The target was a gamma-glutamylcyclotransferase AIG2-like domain-containing protein from Oryzomicrobium, and the sequence used may represent only one domain of it. The binder was a 65-residue minibinder with three helices. All structures and outcomes described here were computed, and none was measured in an experiment.

Target sequence: MTPPPLAPSSPRLRVFAYGSLMNPASAERALQRPLTAHEVQAVELPGYVRVWDSRHRVFSEQLGRESDAAFLNLAEAPGETVNGMLYTVSGAELARLAAREKGYAAVDVGPALGFAAAEPVWTFIDRRGLGDGADCIFLEAYEAKVLSACAPLGEAFLARYRATTRTPAAQLPRVPGAYRFVDPVQRSLT

Starting binder sequence: MSIVQILTFMFELHEEIMAGDKEAQEKTFKELQDFVKEALKTASEEDKKNILETFEVIAKYYREN

A model of the two together, with the target as the first chain:
Amino acid sequence: MTPPPLAPSSPRLRVFAYGSLMNPASAERALQRPLTAHEVQAVELPGYVRVWDSRHRVFSEQLGRESDAAFLNLAEAPGETVNGMLYTVSGAELARLAAREKGYAAVDVGPALGFAAAEPVWTFIDRRGLGDGADCIFLEAYEAKVLSACAPLGEAFLARYRATTRTPAAQLPRVPGAYRFVDPVQRSLT
Amino acid sequence: MSIVQILTFMFELHEEIMAGDKEAQEKTFKELQDFVKEALKTASEEDKKNILETFEVIAKYYREN
Repeated sequence: MTPPPLAPSSPRLRVFAYGSLMNPASAERALQRPLTAHEVQAVELPGYVRVWDSRHRVFSEQLGRESDAAFLNLAEAPGETVNGMLYTVSGAELARLAAREKGYAAVDVGPALGFAAAEPVWTFIDRRGLGDGADCIFLEAYEAKVLSACAPLGEAFLARYRATTRTPAAQLPRVPGAYRFVDPVQRSLT
Repeated sequence: MSIVQILTFMFELHEEIMAGDKEAQEKTFKELQDFVKEALKTASEEDKKNILETFEVIAKYYREN
């Protein structure tokens, strides 16, 4: 006699973070609650690479003015993989994250990670890219924030971050110093 | 399952907002409202709370955009 099947758990909602939210502390701040160990997992996402081609408006303290800046994004890349962090979230939490991702499309990458259709894994991709790239800068403080996100995840994770991130375009001026998003919604959620 | 479909409506609404398609936005939000009304009829008390909290976030987002 076969044992009775275990009752299925409620569908789990997940988000794949590939930028500054890879730091679990940053994710806890964004979610406004602590995360348990079962809600946090390092993963490798097939079919994508990390690229510096999402464009957002910032105020740069070094420049003393507003500028567009290049931020991390994902690009489809068959045969490649990208590392990142998987967080388990509620529906309301995922909706709040999505609301701050103006200009990003939500993409279900669950199948690529081996999850069933009822267990989506959402990530946010900017399908617009840099456009012509004019007057776009590279923020050293944002890069440092992302690298700090990788540090507590260990040397192996950092090595994978570097191996799965394409270098930013060489013509982007590198600008040090503090910055803030011009859009208050982006500022208030970081 | 209901939360997944609710979020799918939000992602559709988000793209319609970015495209400036007001007619599509109104249709999508109406469909979301109808889906939520139906889902609440059979939801457990815990599921009702999750559904309503998620819907309120989406409604606020739509109202602000």

The site centred on an alanine-rich stretch of target helix running from Gly91 to Ala99. Around it lay strand residues, including Ala106 and Trp122, and loop segments at Ser9 to Leu13, Glu101 to Tyr104, and Ala118 and Pro120. The starting binder met this surface with its first and third helices. From the first, Ile3, Val4, Leu7, Met10 and Phe11 made nonpolar contacts, and His14 formed a hydrogen bond to the backbone of target Tyr104. From the third, Thr54, Val57 and Tyr61 lay along the target helix. In each trial, a script made one change to the best design so far, here called the incumbent.

## Trial 1: E12K

In this binder, E12K was predicted to boost binding by a wide margin. Position 12 lay in the first helix, where neither the original glutamate nor the new lysine made steady contact with the target, so the contacts did not explain the gain. Reversing the charge may have improved longer-range electrostatics or the stability of the helix, but both ideas remain conjecture. The change was carried forward into a new incumbent.

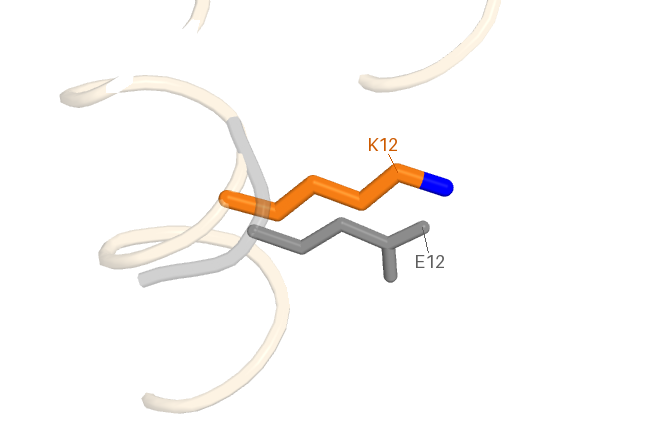
E12K in close-up, with the old side chain in gray and the new one in orange; target residues, blue in these views, were too distant to be drawn here. Only one of the repeated predictions is pictured each time, with dashes for its possible hydrogen bonds; only those that persist from model to model count as bonds in the text.

## Trial 2: F11V

I would call F11V a heavy loser for predicted binding to the target. Phe11, in the first helix, had rested against target Ala98, Ala106 and Trp122, whereas the valine variant could not be placed on the target with confidence. Alanines leave room for a large partner, and tryptophan offers a broad nonpolar face. A short, branched valine was probably unable to span that space, and the incumbent kept its phenylalanine.

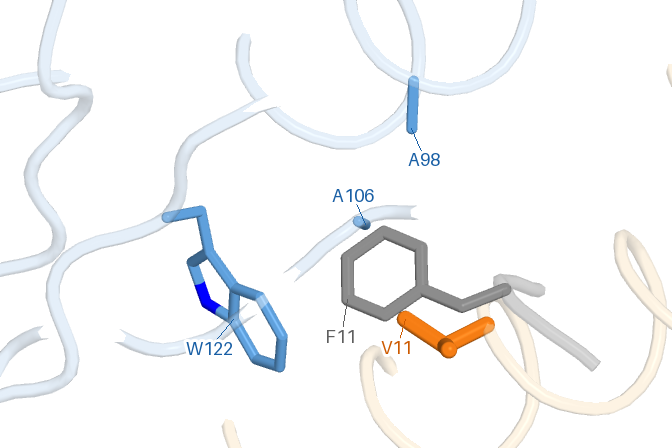
F11V with target Ala98, Ala106 and Trp122.

## Trial 3: I3F

The verdict on I3F was that computed binding deteriorated sharply. In the incumbent, Ile3 near the start of the first helix leaned on target Pro11, and phenylalanine did the same. Farther along that helix, binder Met18 moved from target Lys102 to Gly103. The bulkier ring may have disturbed the seating of the helix, although so small a shift was not enough to account for the size of the loss. Ile3 was retained.

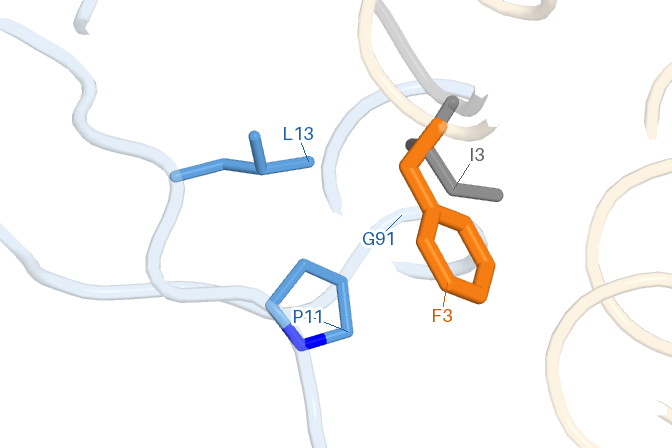
I3F with target Pro11, Leu13 and Gly91.

## Trial 4: N65G

N65G likely made the binder neither tighter nor looser than the incumbent, according to the prediction. Asn65, the binder's C-terminal residue, had only grazed target Lys102, and glycine made no lasting contact. The variant also lost the hydrogen bond that binder His14 made in the incumbent to the backbone of target Glu101, along with the contact between Met18 and Lys102. This suggested that the loop at the edge of the site contributed little. The change was not adopted.

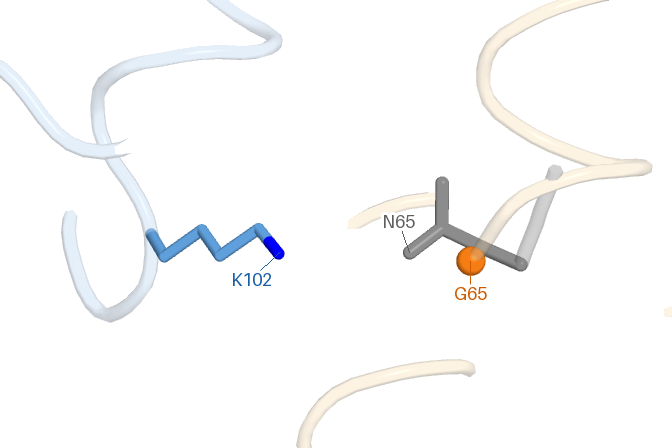
N65G with target Lys102.

## Trial 5: F11M

The F11M variant lost a great deal of predicted affinity. Like phenylalanine, methionine reached target Ala98, Ala106 and Trp122, and it also touched Leu94. Hydrogen bonds appeared elsewhere, from binder His14 to the backbone of target Tyr104 and from binder Asn65 to target Lys102. The added contacts therefore gave no warning of the result. A flexible thioether chain may reach the same neighbours as a rigid, flat ring without fitting them as closely, and it gives up more freedom on binding. The incumbent stood.

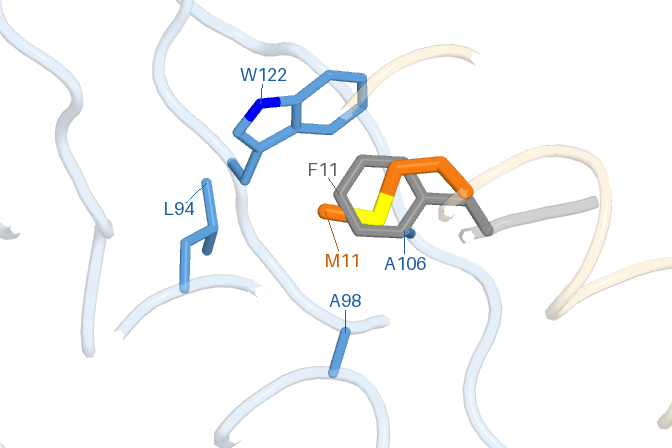
F11M with target Leu94, Ala98, Ala106 and Trp122.

## Trial 6: M18V

In this binder, M18V did not appreciably alter modelled binding. Met18, toward the end of the first helix, had lain against target Lys102, while the shorter valine merely brushed Gly103. A methionine can rest on the hydrocarbon part of a lysine, but contact with such a mobile side chain is often worth little, as trial 4 had also suggested. Met18 stayed in the incumbent.

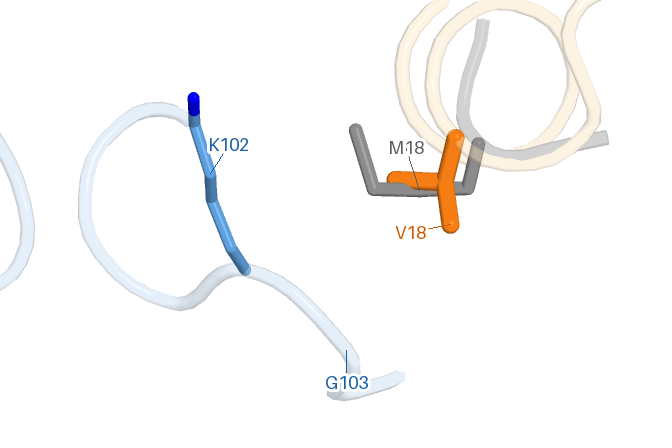
M18V with target Lys102 and Gly103.

## Trial 7: E46S

I would call E46S neutral for predicted binding to the target. Glu46, in the third helix, had made only glancing contact with target Pro8, Ser9 and Ser10, and serine made none that persisted. Elsewhere, binder Leu7 gained a contact with target Gly91. The glutamate appeared too peripheral for its length or charge to matter much, and the change was not carried forward.

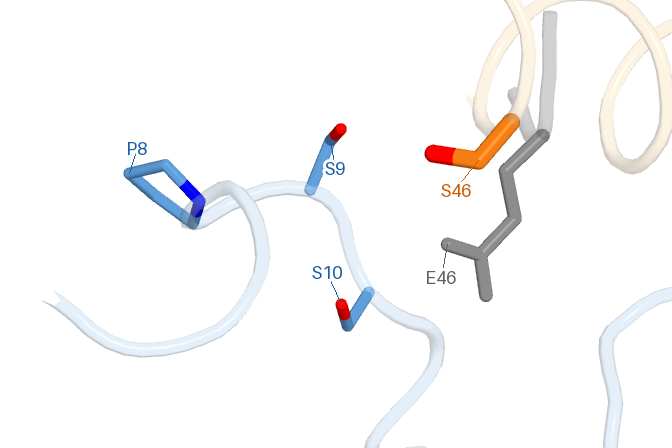
E46S with target Pro8, Ser9 and Ser10.

## Trial 8: H14L

The verdict on H14L was that computed binding held steady. His14, in the first helix, had donated a hydrogen bond to the backbone of target Glu101. The leucine side chain could not do so and settled against target Ala98 instead, while binder Met18 lost its contact with Lys102. The new nonpolar contact may have offset the lost bond, or neither may have counted for much. The incumbent kept its histidine.

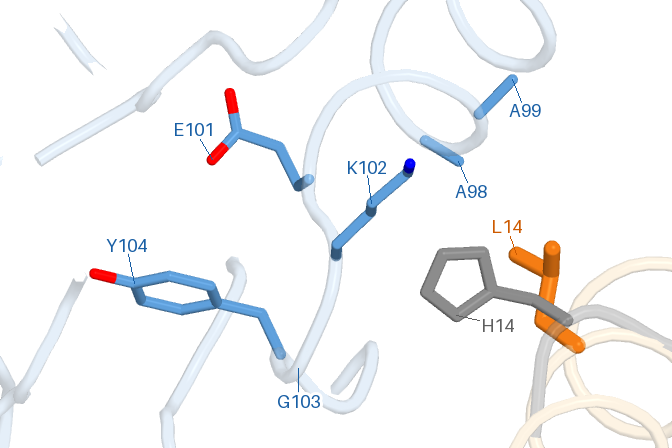
H14L with target Ala98, Ala99 and the loop from Glu101 to Tyr104.

## Trial 9: M1I

By the prediction, M1I likely made the binder much looser than the incumbent. Met1, just ahead of the first helix, had rested on target Pro11, which isoleucine only skimmed. Isoleucine is also nonpolar, but it is shorter and branches close to the backbone, so it may have been less adaptable at this spot. The loss was nevertheless large for so modest a difference in contact. Met1 was retained.

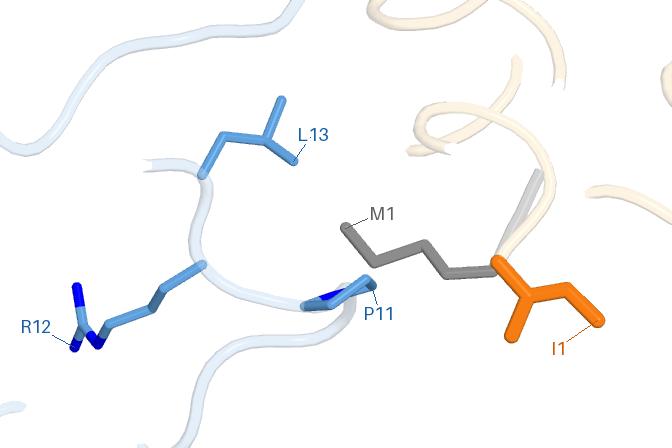
M1I with target Pro11, Arg12 and Leu13.

## Trial 10: F11I

The F11I variant suffered a large loss of predicted affinity. Where Phe11 had engaged target Ala98, Ala106 and Trp122, the isoleucine variant gave no reliable binding geometry, just as with valine. Both residues branch at the beta carbon, lack a ring and suit a helix less well than methionine does. Nonpolar character alone thus seemed insufficient at this position, and the change was discarded.

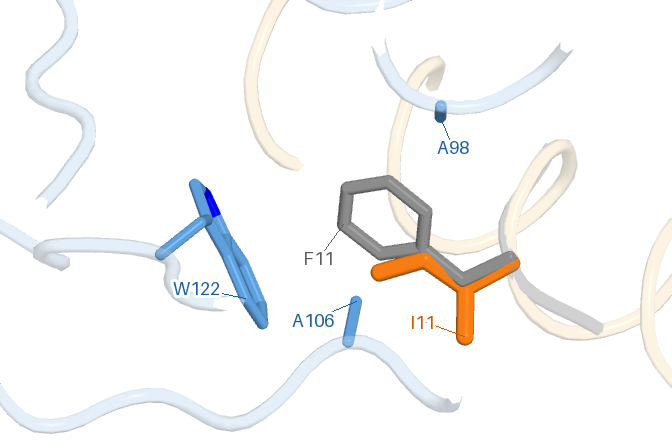
F11I, with the variant laid onto the earlier design's pose, beside target Ala98, Ala106 and Trp122.

## Trial 11: N50E

In this binder, N50E was predicted to boost binding. Asn50, in the third helix, had lain against target Ser10 and Pro11, whereas glutamate formed a hydrogen bond to Ser10. Its longer side chain ends in a carboxylate, a good acceptor for a polar loop residue such as serine, and this bond plausibly underlay the gain. Binder Leu7 also picked up contact with target Gly91, but that had happened in trial 7 without benefit. N50E joined E12K in the new incumbent.

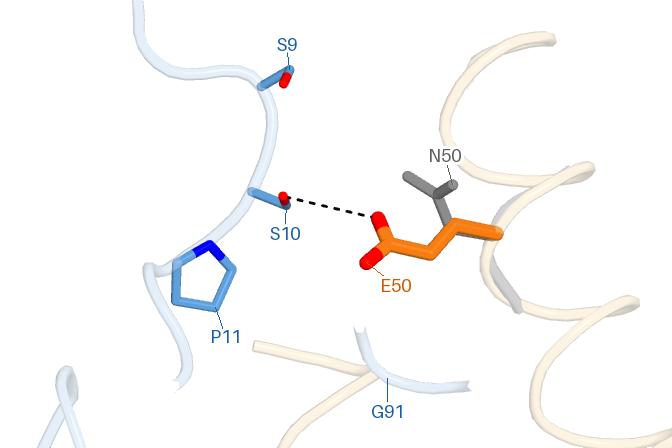
N50E with target Ser9, Ser10, Pro11 and Gly91.

## Trial 12: T42G

I would call T42G a loser for predicted binding to the target. Position 42 belonged to the second helix, and neither threonine nor glycine was in steady contact with the target. Binder Ile3, however, lost the contact it made in the incumbent with target Leu13. Glycine makes a backbone more flexible and tends to weaken helices, so the effect may have passed indirectly through the binder's fold. Thr42 was kept.

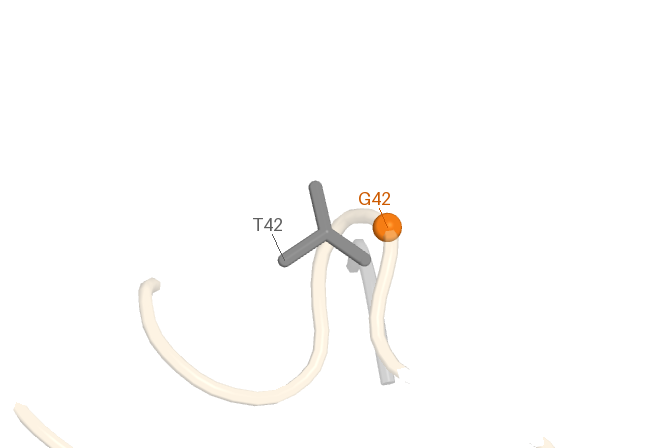
T42G, with no target residue near enough to be drawn.

## Trial 13: E31A

The verdict on E31A was that modelled binding stayed about level. Glu31, also in the second helix, had no consistent contact with the target, and neither did alanine. Alanine suits a helix well and probably preserved the local structure. Removing this negative charge did not reproduce the gain from E12K, which argued against a simple rule that a less acidic binder would always do better. The incumbent was unchanged.

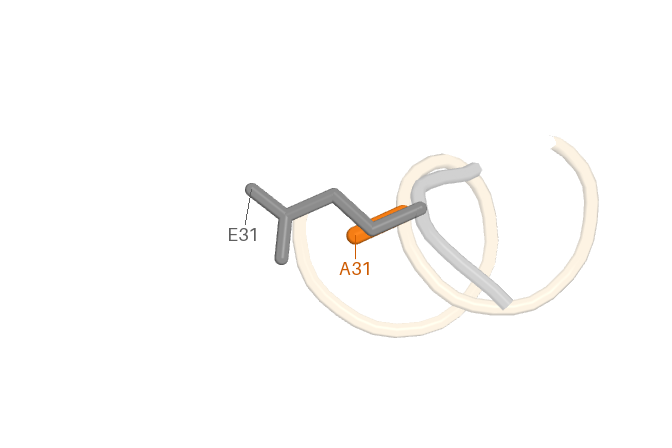
E31A, with no target residue within drawing distance.

## Trial 14: M1I

M1I, now made on the incumbent carrying N50E, again gave what was computed to be a much looser binder. This time methionine and isoleucine alike made only slight contact with target Pro11, so the contacts offered no explanation. The weaker Pro11 contact in trial 9 was therefore unlikely to have been the whole cause. The penalty held in both backgrounds, and Met1 remained.

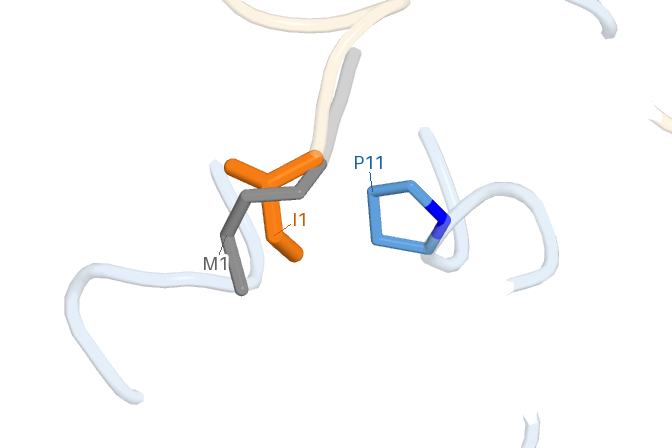
M1I with target Pro11.

## Trial 15: F11Y

The F11Y variant was predicted to lose much of its affinity. In the incumbent, Phe11 touched target Leu94, Ala98, Ala106 and Trp122, and tyrosine kept all but Leu94. Binder His14 gained a hydrogen bond to the backbone of target Tyr104, but Ile3 and Leu7 both came away from target Leu13, and Leu7 also left Gly91. The added hydroxyl may have been hard to accommodate in this nonpolar site, displacing the first helix. Together with the other replacements, this implied a need for the size, flat shape and nonpolar edge of phenylalanine. The change was rejected.

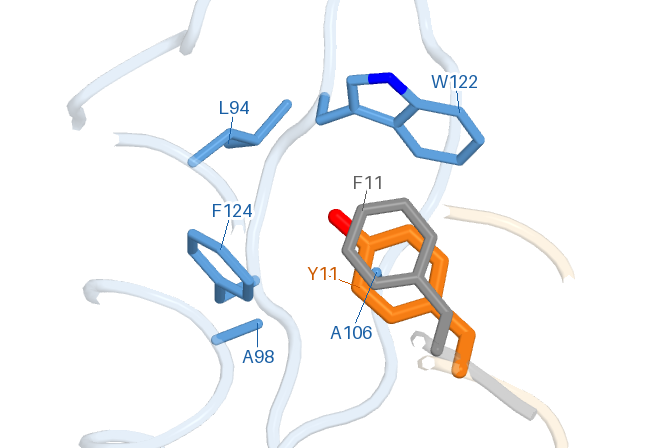
F11Y with target Leu94, Ala98, Ala106, Trp122 and Phe124.

## The resulting design

The best design overall carried E12K and N50E. It was predicted to bind far better than the starting binder, and its interface was modelled with confidence.

Final binder sequence: MSIVQILTFMFKLHEEIMAGDKEAQEKTFKELQDFVKEALKTASEEDKKEILETFEVIAKYYREN

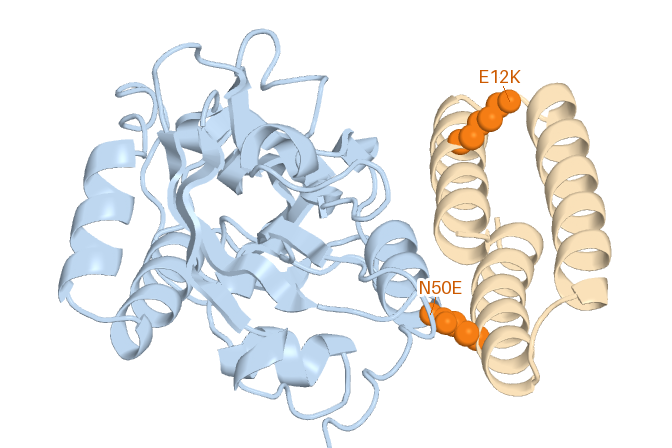
The whole final complex, with the target in pale blue, the binder in pale orange and the side chains that differ from the start as orange spheres.

The predictions favored a binder that laid a nonpolar helical face across the target's alanine-rich helix, with phenylalanine at position 11 against target Leu94, Ala98, Ala106 and Trp122. Around it, binder Ile3 met target Leu13, Val4 met Pro120, Leu7 spanned Leu13, Gly91, Leu94 and Ala95, and Met10 covered Ala95, Ala98 and Ala99. On the third helix, Thr54 lay over target Gly91 and Ala92 and hydrogen-bonded to the Ala92 backbone, Val57 met Ala92, Ala95 and Arg96, and Tyr61 met Ala99. Of these surrounding positions, only Ile3 was varied, so the roles of the others rested on the modelled structure alone.

The predictions also favored a glutamate at binder position 50 to hydrogen-bond with target Ser10 and, for reasons the contacts did not reveal, lysine at position 12 and methionine over isoleucine at position 1. Positions 14, 18, 31, 46 and 65 tolerated the replacements tried, without computed gain. The changes to avoid were a phenylalanine at position 3, a glycine at position 42 and, most consistently, a branched, flexible or hydroxyl-bearing substitute for Phe11.